Mutating a minibinder against a metallo-beta-lactamase domain protein

A phenylalanine on a beta strand, accompanied by valine, leucine and isoleucine side chains, marked the binding site on a metallo-beta-lactamase domain-containing protein from Betaproteobacteria bacterium HGW-Betaproteobacteria-21. A 67-residue minibinder was modelled against this site and altered by a script, each round starting from the best design so far, called the current lead. Every structure and outcome described here came from computation, and no affinity was measured.

Target sequence: MVVWLPDKRILFAGDHVYVDRLLGILPQSNAETWLSAFEALKALGPDHIVPGHGSVSDLGRAQADTGDYLAFIVNGIKPLAEDMVGVDAAVAQLGDAPQFARLANYEELHRGNVSRAYLRLEAAQ

Starting binder sequence: SALRAFRPRDPEDAAPVIEQLMREVRRADPDSPIAREILAFLRGLFAEVRRRGPPPSVRIIVIVASQ

Predicted complex (target, then binder):
């Protein structure tokens, strides 16, 4: 559930925002629509964000930890899926993203996130 | 890509939402200065609802996929 409190500009973002830990892209997840939803919530201009995972934060942290990551995934996998390069090639090209290694669970989740997001987009071609 | 926002219809609908928001703040960060400020604000909103005044300024967001 997402709730907006305009008086204090507080956004309760639910699972649309992860901070401190890397988000998980599941087989049923759509990284493109998730990124679009994030951008729509950002446009509200929150001063404070209560994320679904991680501590109370702000738009700058939400952008760095969720928005920038989703953009990396979406922008990275799109041309590869269009070219039908295959999941192993997609993971080889995108599976090392050290700018996100600071996030908890990066080693456990990142390569799987690339694989799952790629396969979903390839299947939609 | 559109957001649709709406308010709880009456105080009895708003109270459970505010209680849920307090649980979300406590789960995220119970001890920081900003979390304490947010909890204090939510307690004020909850008290307002209990007085059966106008519904608080609360917006439930629905993310609508565009065609």
């Amino acid at each position: 559930m997402v709730v907006w409190l305009p008086d204090k500009r507080i956004l309760f973002a639910g699972d649309h925002v992860y901070v401190d830990r890397l988000l998980g892209i599941l087989p049923q997840s759509n990284a493109e629509t998730w990124l679009s939803a994030f951008e729509a919530l950002k446009a509200l201009g929150p001063d404070h964000i209560v994320p679904g995972h991680g501590s109370v934060s702000d738009l700058g942290r939400a952008q760095a930890d969720t928005g920038d990551y989703l953009a990396f995934i979406v922008n990275g996998i799109k041309p590869l899926a269009e070219d039908m390069v295959g999941v192993d090639a997609a993971v080889a090209q995108l599976g090392d993203a050290p700018q996100f290694a600071r996030l908890a669970n990066y080693e456990e989740l990142h390569r799987g996130n690339v694989s799952r997001a790629y396969l979903r987009l390839e299947a939609a071609q | 890509s559109a957001l649709r926002a709406f308010r709880p219809r009456d105080p009895e609908d708003a109270a459970p939402v505010i209680e849920q928001l307090m649980r979300e703040v406590r789960r995220a960060d119970p001890d920081s200065p900003i979390a304490r400020e947010i909890l204090a604000f939510l307690r004020g909103l909850f008290a307002e609802v209990r007085r059966r005044g106008p519904p608080p300024s609360v917006r439930i967001i629905v993310i609508v996929a565009s065609q």

In the starting model, the binder's first helix placed L21, E24 and V25 against that phenylalanine, target F12. Its second helix set I34, I38 and F41 on the neighbouring surface, and a loop and strand near its C terminus made backbone hydrogen bonds to target V2 and W4. Below, residues belong to the binder unless identified as the target's.

Round 1 tested R59S in the loop before that strand, where the arginine lay against target W4 and P6 and shared a backbone hydrogen bond with the tryptophan. Predicted binding was essentially unchanged, and the starting design remained the current lead. The serine still touched target P6 and made a backbone hydrogen bond to target D7 instead, suggesting that the long side chain contributed little in this arrangement.

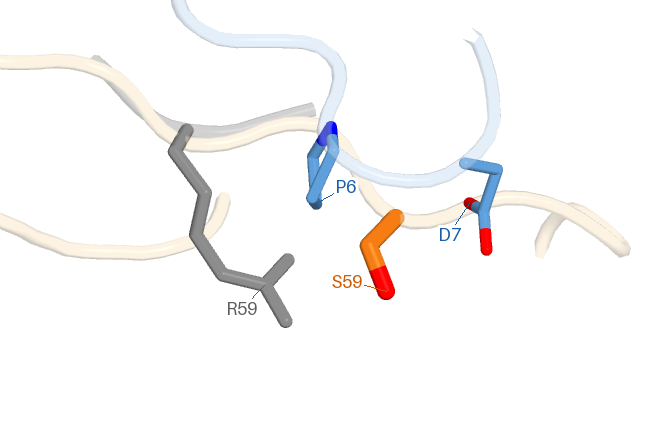
R59S beside target P6 and D7, with the old binder laid onto the new pose, the old side chain gray, the new one orange and the target residues blue. Throughout, dashed lines are the polar contacts of just the one model drawn; a bond that most other predictions lack is treated as absent in the text.

Round 2 introduced F41R in the second helix, replacing a ring that rested on target L5 and K8. The mutation was computed to be strongly unfavorable and was dropped. Arginine retained only the contact with target K8, and the binder shifted its pose. Trading a hydrophobic ring for a positive charge was probably costly beside a leucine and a positively charged lysine.

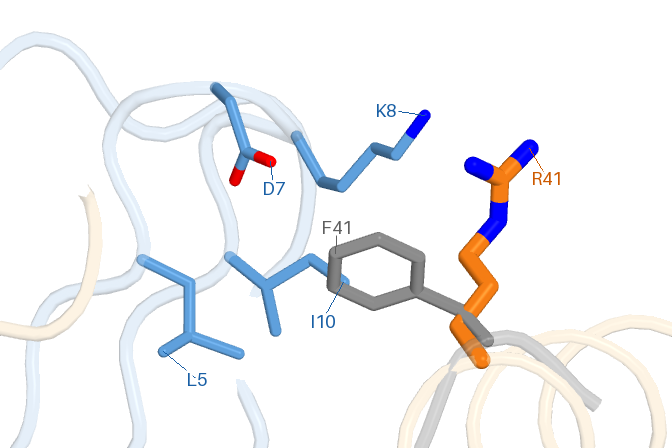
F41R with target L5, D7, K8 and I10.

Round 3 combined V17S+L21T+S57D+I60T. L21 had nestled against target V3, L5 and F12, whereas V17 in the same helix and loop residues S57 and I60 only grazed the target's N-terminal stretch. The set was predicted to weaken binding greatly and was discarded. No reliable pose emerged, so new contacts could not be read. Making three hydrophobic side chains polar plausibly removed too much buried surface, although no single mutation could be blamed.

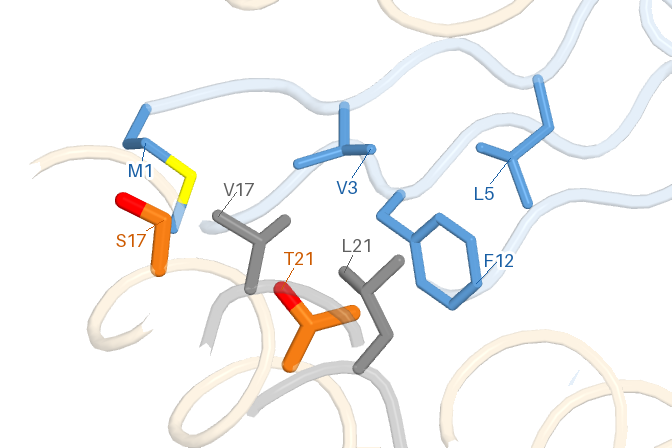
L21T and V17S with target M1, V3, L5 and F12.

Round 4 changed only the leucine that met target V3, L5 and F12, through L21F. A large loss of binding was predicted, and leucine stayed. The ring reached target V3 and F12 but not L5, and surrounding contacts rearranged. Hydrophobicity alone was apparently insufficient here, perhaps because a broad, rigid ring fitted the space less well than leucine.

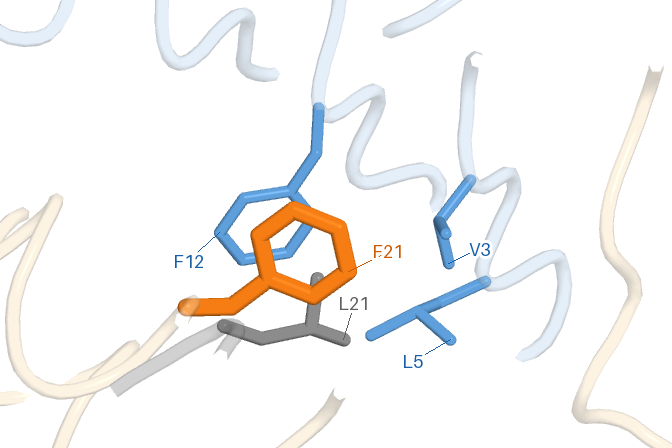
L21F with target V3, L5 and F12.

Round 5 made L21M+S57D+I60L+I63T. Besides L21 and the two lightly engaged loop residues, this altered strand residue I63, which contacted target H16 and A37. The combination was computed to be highly unfavorable and was not kept. Methionine still met target V3 and F12, and L60 remained marginal, but T63 had no stable contact and D57 sat near the like charge of target D7. Repulsion and lost packing may both have contributed.

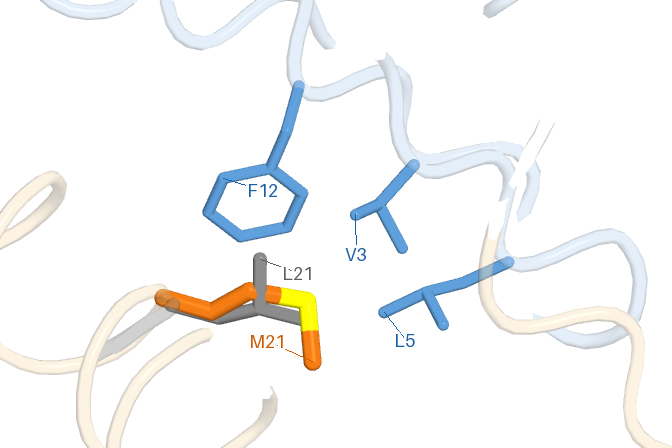
L21M with target V3, L5 and F12.

In round 6, I60R replaced a loop residue that only brushed target V2. It was predicted to weaken binding and was rejected, even though the arginine formed a salt bridge with target D7. V62 took over the backbone pairing with target W4 from R59, and V58 left target L5. The segment seemed to have slid along the target, at a cost the new ion pair did not repay.

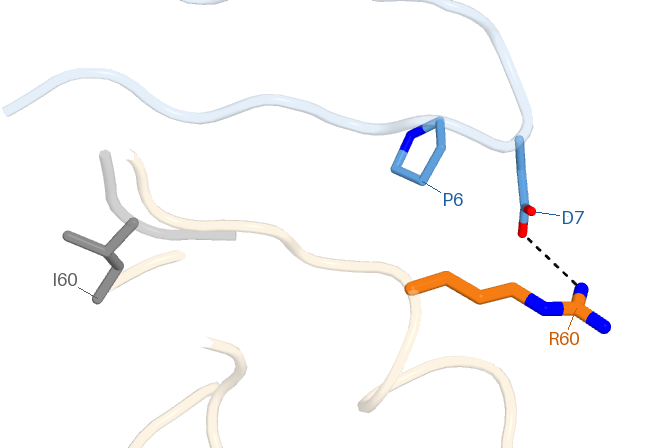
I60R with target P6 and D7, the old binder overlaid on the new pose.

Round 7 reversed a charge in the first helix with E24K, where glutamate had leaned on target F12. The change was computed to be unfavorable, leaving the current lead in place. Lysine touched the same ring, while F41 gained target I10 and I63 lost target A37. These small differences did not clearly explain the result.

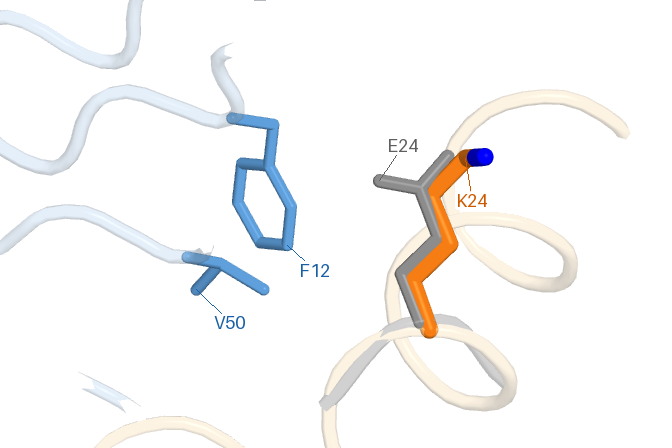
E24K with target F12 and V50.

Round 8 tested I60K, again at the isoleucine that skimmed target V2. Weaker binding was predicted, and the mutation was set aside. Lysine lay against target P6, V62 moved onto target W4, and R59 lost its backbone bond there. Both positive replacements thus produced similar rearrangements, suggesting that isoleucine helped to position this segment despite its slight direct contact.

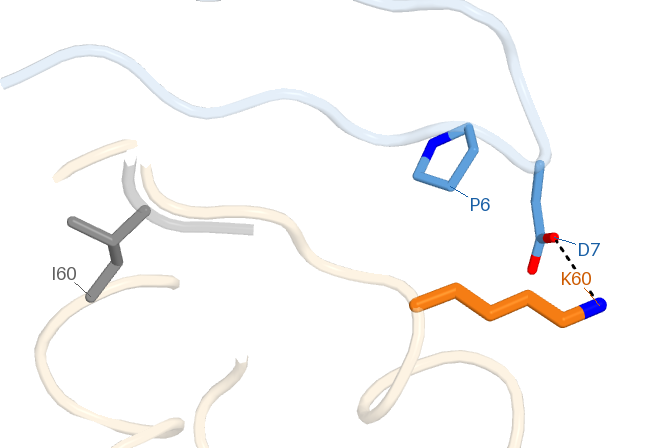
I60K with target P6 and D7, the old binder overlaid on the new pose.

Round 9 altered both helices with L21K+V25A+F41N+L42Q. L21 and V25 had pressed on target F12, F41 had covered target L5 and K8, and L42 had lightly touched target L5 and F12. The set was predicted to weaken binding severely and was discarded. K21 hydrogen-bonded to the backbone of target M1 and Q42 reached target F12, but A25 scarcely made contact and N41 had no lasting partner. Polar or shortened side chains were probably poor cover for this hydrophobic surface.

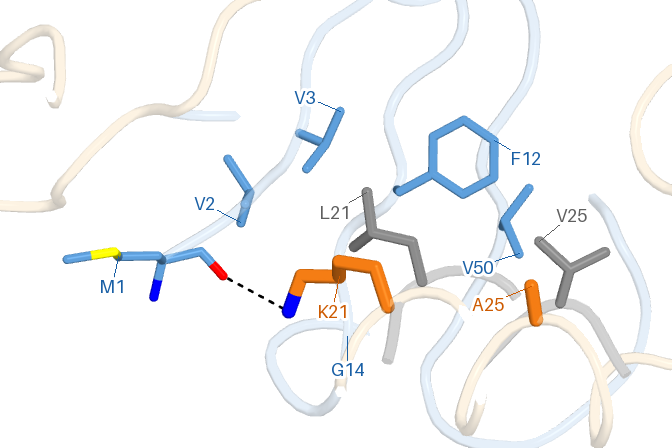
L21K and V25A with target M1, V2, V3, F12, G14 and V50, the old binder overlaid on the new pose.

Round 10 brought together A2E+L3M+E24A+Q67R. In the terminal loops, A2 and Q67 had no consistent partners and L3 lay on target A40, L41 and L44; helical E24 touched target F12. The combination was computed to be favorable, and all four mutations entered the current lead.

R67 now lay against target D15, H16 and W34 and hydrogen-bonded to the aspartate's backbone. M3 kept target A40 and L41, E2 remained free, and A24 made only glancing contact. The strand also settled differently, with I63 pairing with the backbone of target V2 and the preceding loop's R59 forming a salt bridge to target D7. The arginine's reach offered a plausible explanation for the gain, but its contribution was not isolated.

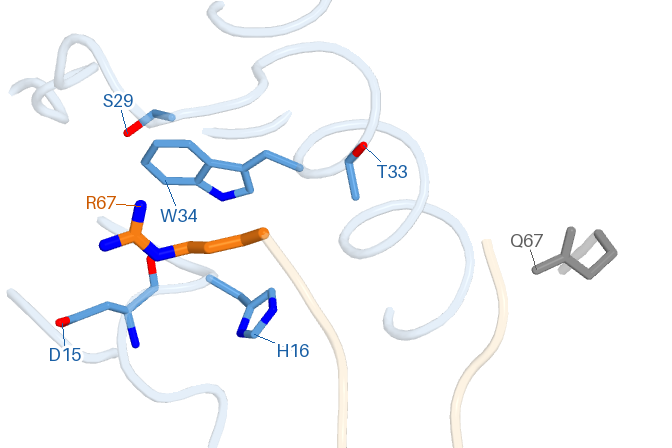
Q67R with target D15, H16, S29, T33 and W34, the old binder overlaid on the new pose.

Round 11 applied R59V to this new lead, in which the arginine touched target P6 and held target D7 by both a backbone hydrogen bond and the salt bridge. The mutation was predicted to weaken binding and was dropped. Valine contacted target W4 and P6, restoring the earlier backbone pairing, while I60 lost target L5. The contrast with round 1 suggested that arginine mattered more once it had an acidic partner, although serine and valine might also behave differently.

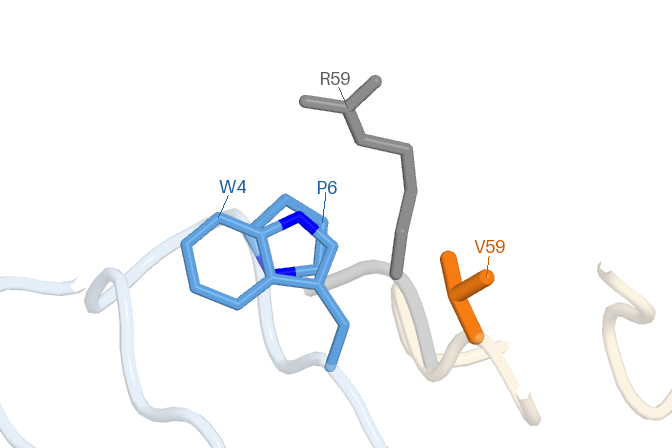
R59V with target W4 and P6, the old binder overlaid on the new pose.

Round 12 tested F41D+R59K+I63N+R67S, at residues whose target partners included K8, D7, V2 and W34, respectively. The result was computed to be strongly unfavorable, and the current lead stood. D41 stayed beside target K8, K59 paired with target W4 without the salt bridge, N63 hydrogen-bonded to target H16, and S67 had no stable contact. Several anchors had probably been weakened together, and their shares could not be separated.

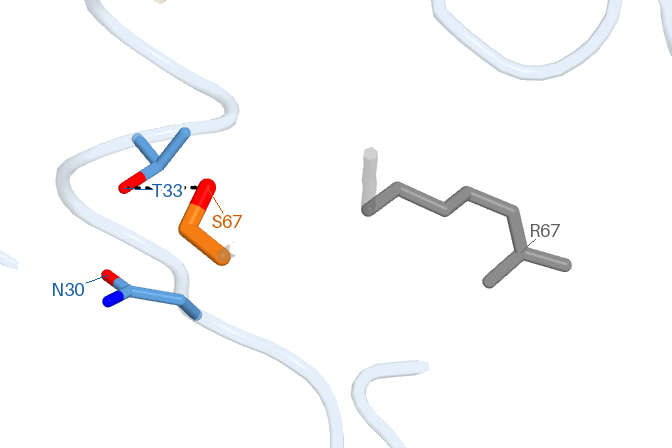
R67S with target N30 and T33, the old binder overlaid on the new pose.

Round 13 made the single mutation I63R, where isoleucine both rested on target V2 and paired with its backbone. Binding was predicted to weaken sharply, so isoleucine was retained. Arginine gave up both interactions and turned to target H16, forming a hydrogen bond there. A beta-branched hydrophobic residue generally suits a strand, and a polar contact seemed unable to replace it, consistent with the sets containing I63T and I63N.

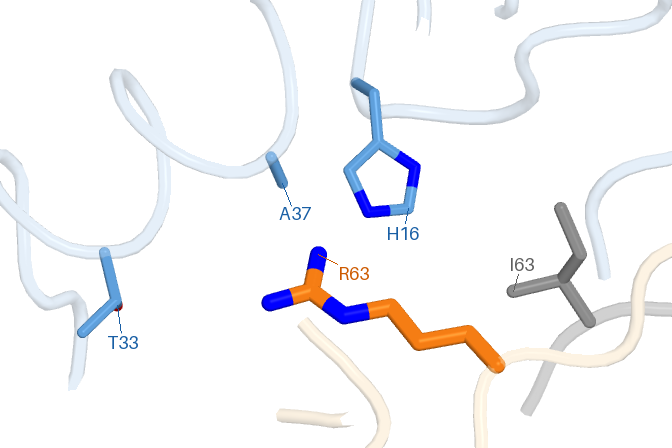
I63R with target H16, T33 and A37, the old binder overlaid on the new pose.

Round 14 combined F41Y+V58G+S66P+R67Q. F41 had touched target K8 and loop residue V58 target D7; in the tail, S66 had grazed target H16, T33 and A37, and R67 had engaged target D15, H16 and W34. The set was computed to be roughly neutral and was not adopted. Y41 contacted target L5 and K8 and hydrogen-bonded to target D7, while G58 made little contact. P66 met target T33 and made a backbone hydrogen bond to target H16, and Q67 preserved much of the arginine's arrangement. Retaining a ring at 41 and a long polar side chain at 67 may have sufficed, or gains and losses may have cancelled.

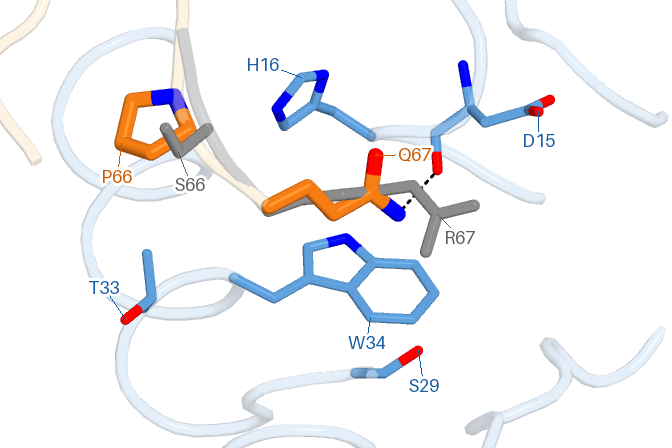
R67Q and S66P with target D15, H16, S29, T33 and W34.

Round 15 introduced A65I in the tail, where alanine only just reached target H16. The mutation was predicted to strengthen binding and joined the current lead. Isoleucine settled against target H16 and A37 and made a backbone hydrogen bond to the histidine. At the binder's other end, S1 gained hydrogen bonds to target T33 and S36 and contact with target A37. The larger side chain probably filled unused space and helped to seat both termini.

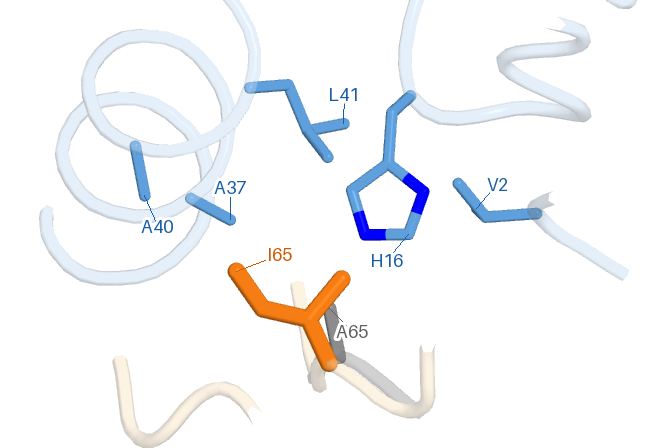
A65I with target V2, H16, A37, A40 and L41.

Round 16 tested L21R+R59E+I60A+R67I. L21 had contacted target V3 and F12, R59 target P6 and D7, I60 target L5, and R67 target D15, H16 and W34. The set was computed to be highly unfavorable and was rejected. R21 remained against its hydrophobic neighbours, E59 had no lasting partner, A60 merely brushed target W4, and I67 kept only target H16. A charge on the hydrophobic patch, the broken salt bridge and reduced packing were all plausible causes.

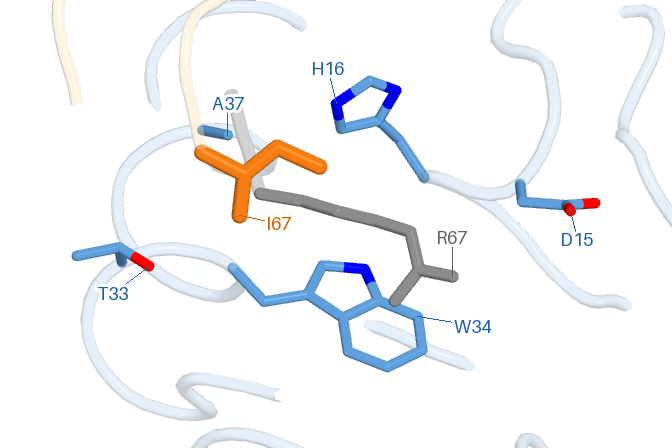
R67I with target D15, H16, T33, W34 and A37.

The best design overall was therefore that of round 15, carrying A2E+L3M+E24A+A65I+Q67R. It was predicted to bind far more strongly than the starting design, and its interface was modelled with confidence.

Final binder sequence: SEMRAFRPRDPEDAAPVIEQLMRAVRRADPDSPIAREILAFLRGLFAEVRRRGPPPSVRIIVIVISR

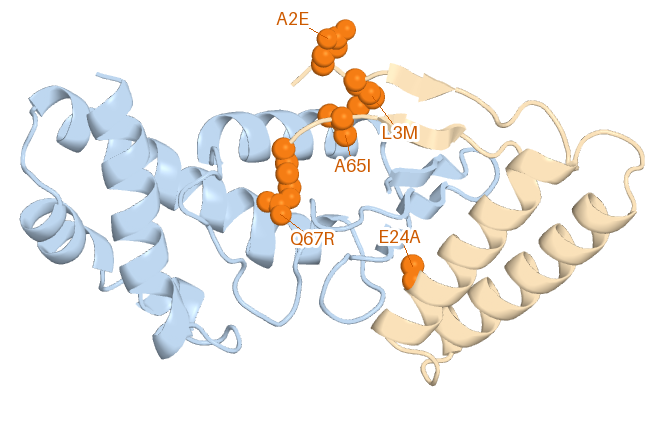
The final complex, with the target pale blue, the binder pale orange and the side chains that differ from the start shown as orange spheres.

The predictions favored a binder that covered target V3, I10 and F12 with hydrophobic helix residues, including L21, V25, I38 and L42. Leucine was preferred at 21, even over phenylalanine, and an aromatic ring suited position 41 beside target K8. Along the strand, I61 and I63 paired with the backbones of target W4 and V2, supported by isoleucine at 60 and by arginine at 59 facing target D7. In the tail, the models favored isoleucine over alanine at 65, against target H16 and A37, and, less certainly, a long polar side chain at 67 reaching target W34. They disfavored positive charge at 24, 41, 60 and 63, as well as combinations that made the hydrophobic face polar or placed acids at 57 or 59. A new hydrogen bond or salt bridge generally did not improve predicted binding when hydrophobic packing was given up to make it.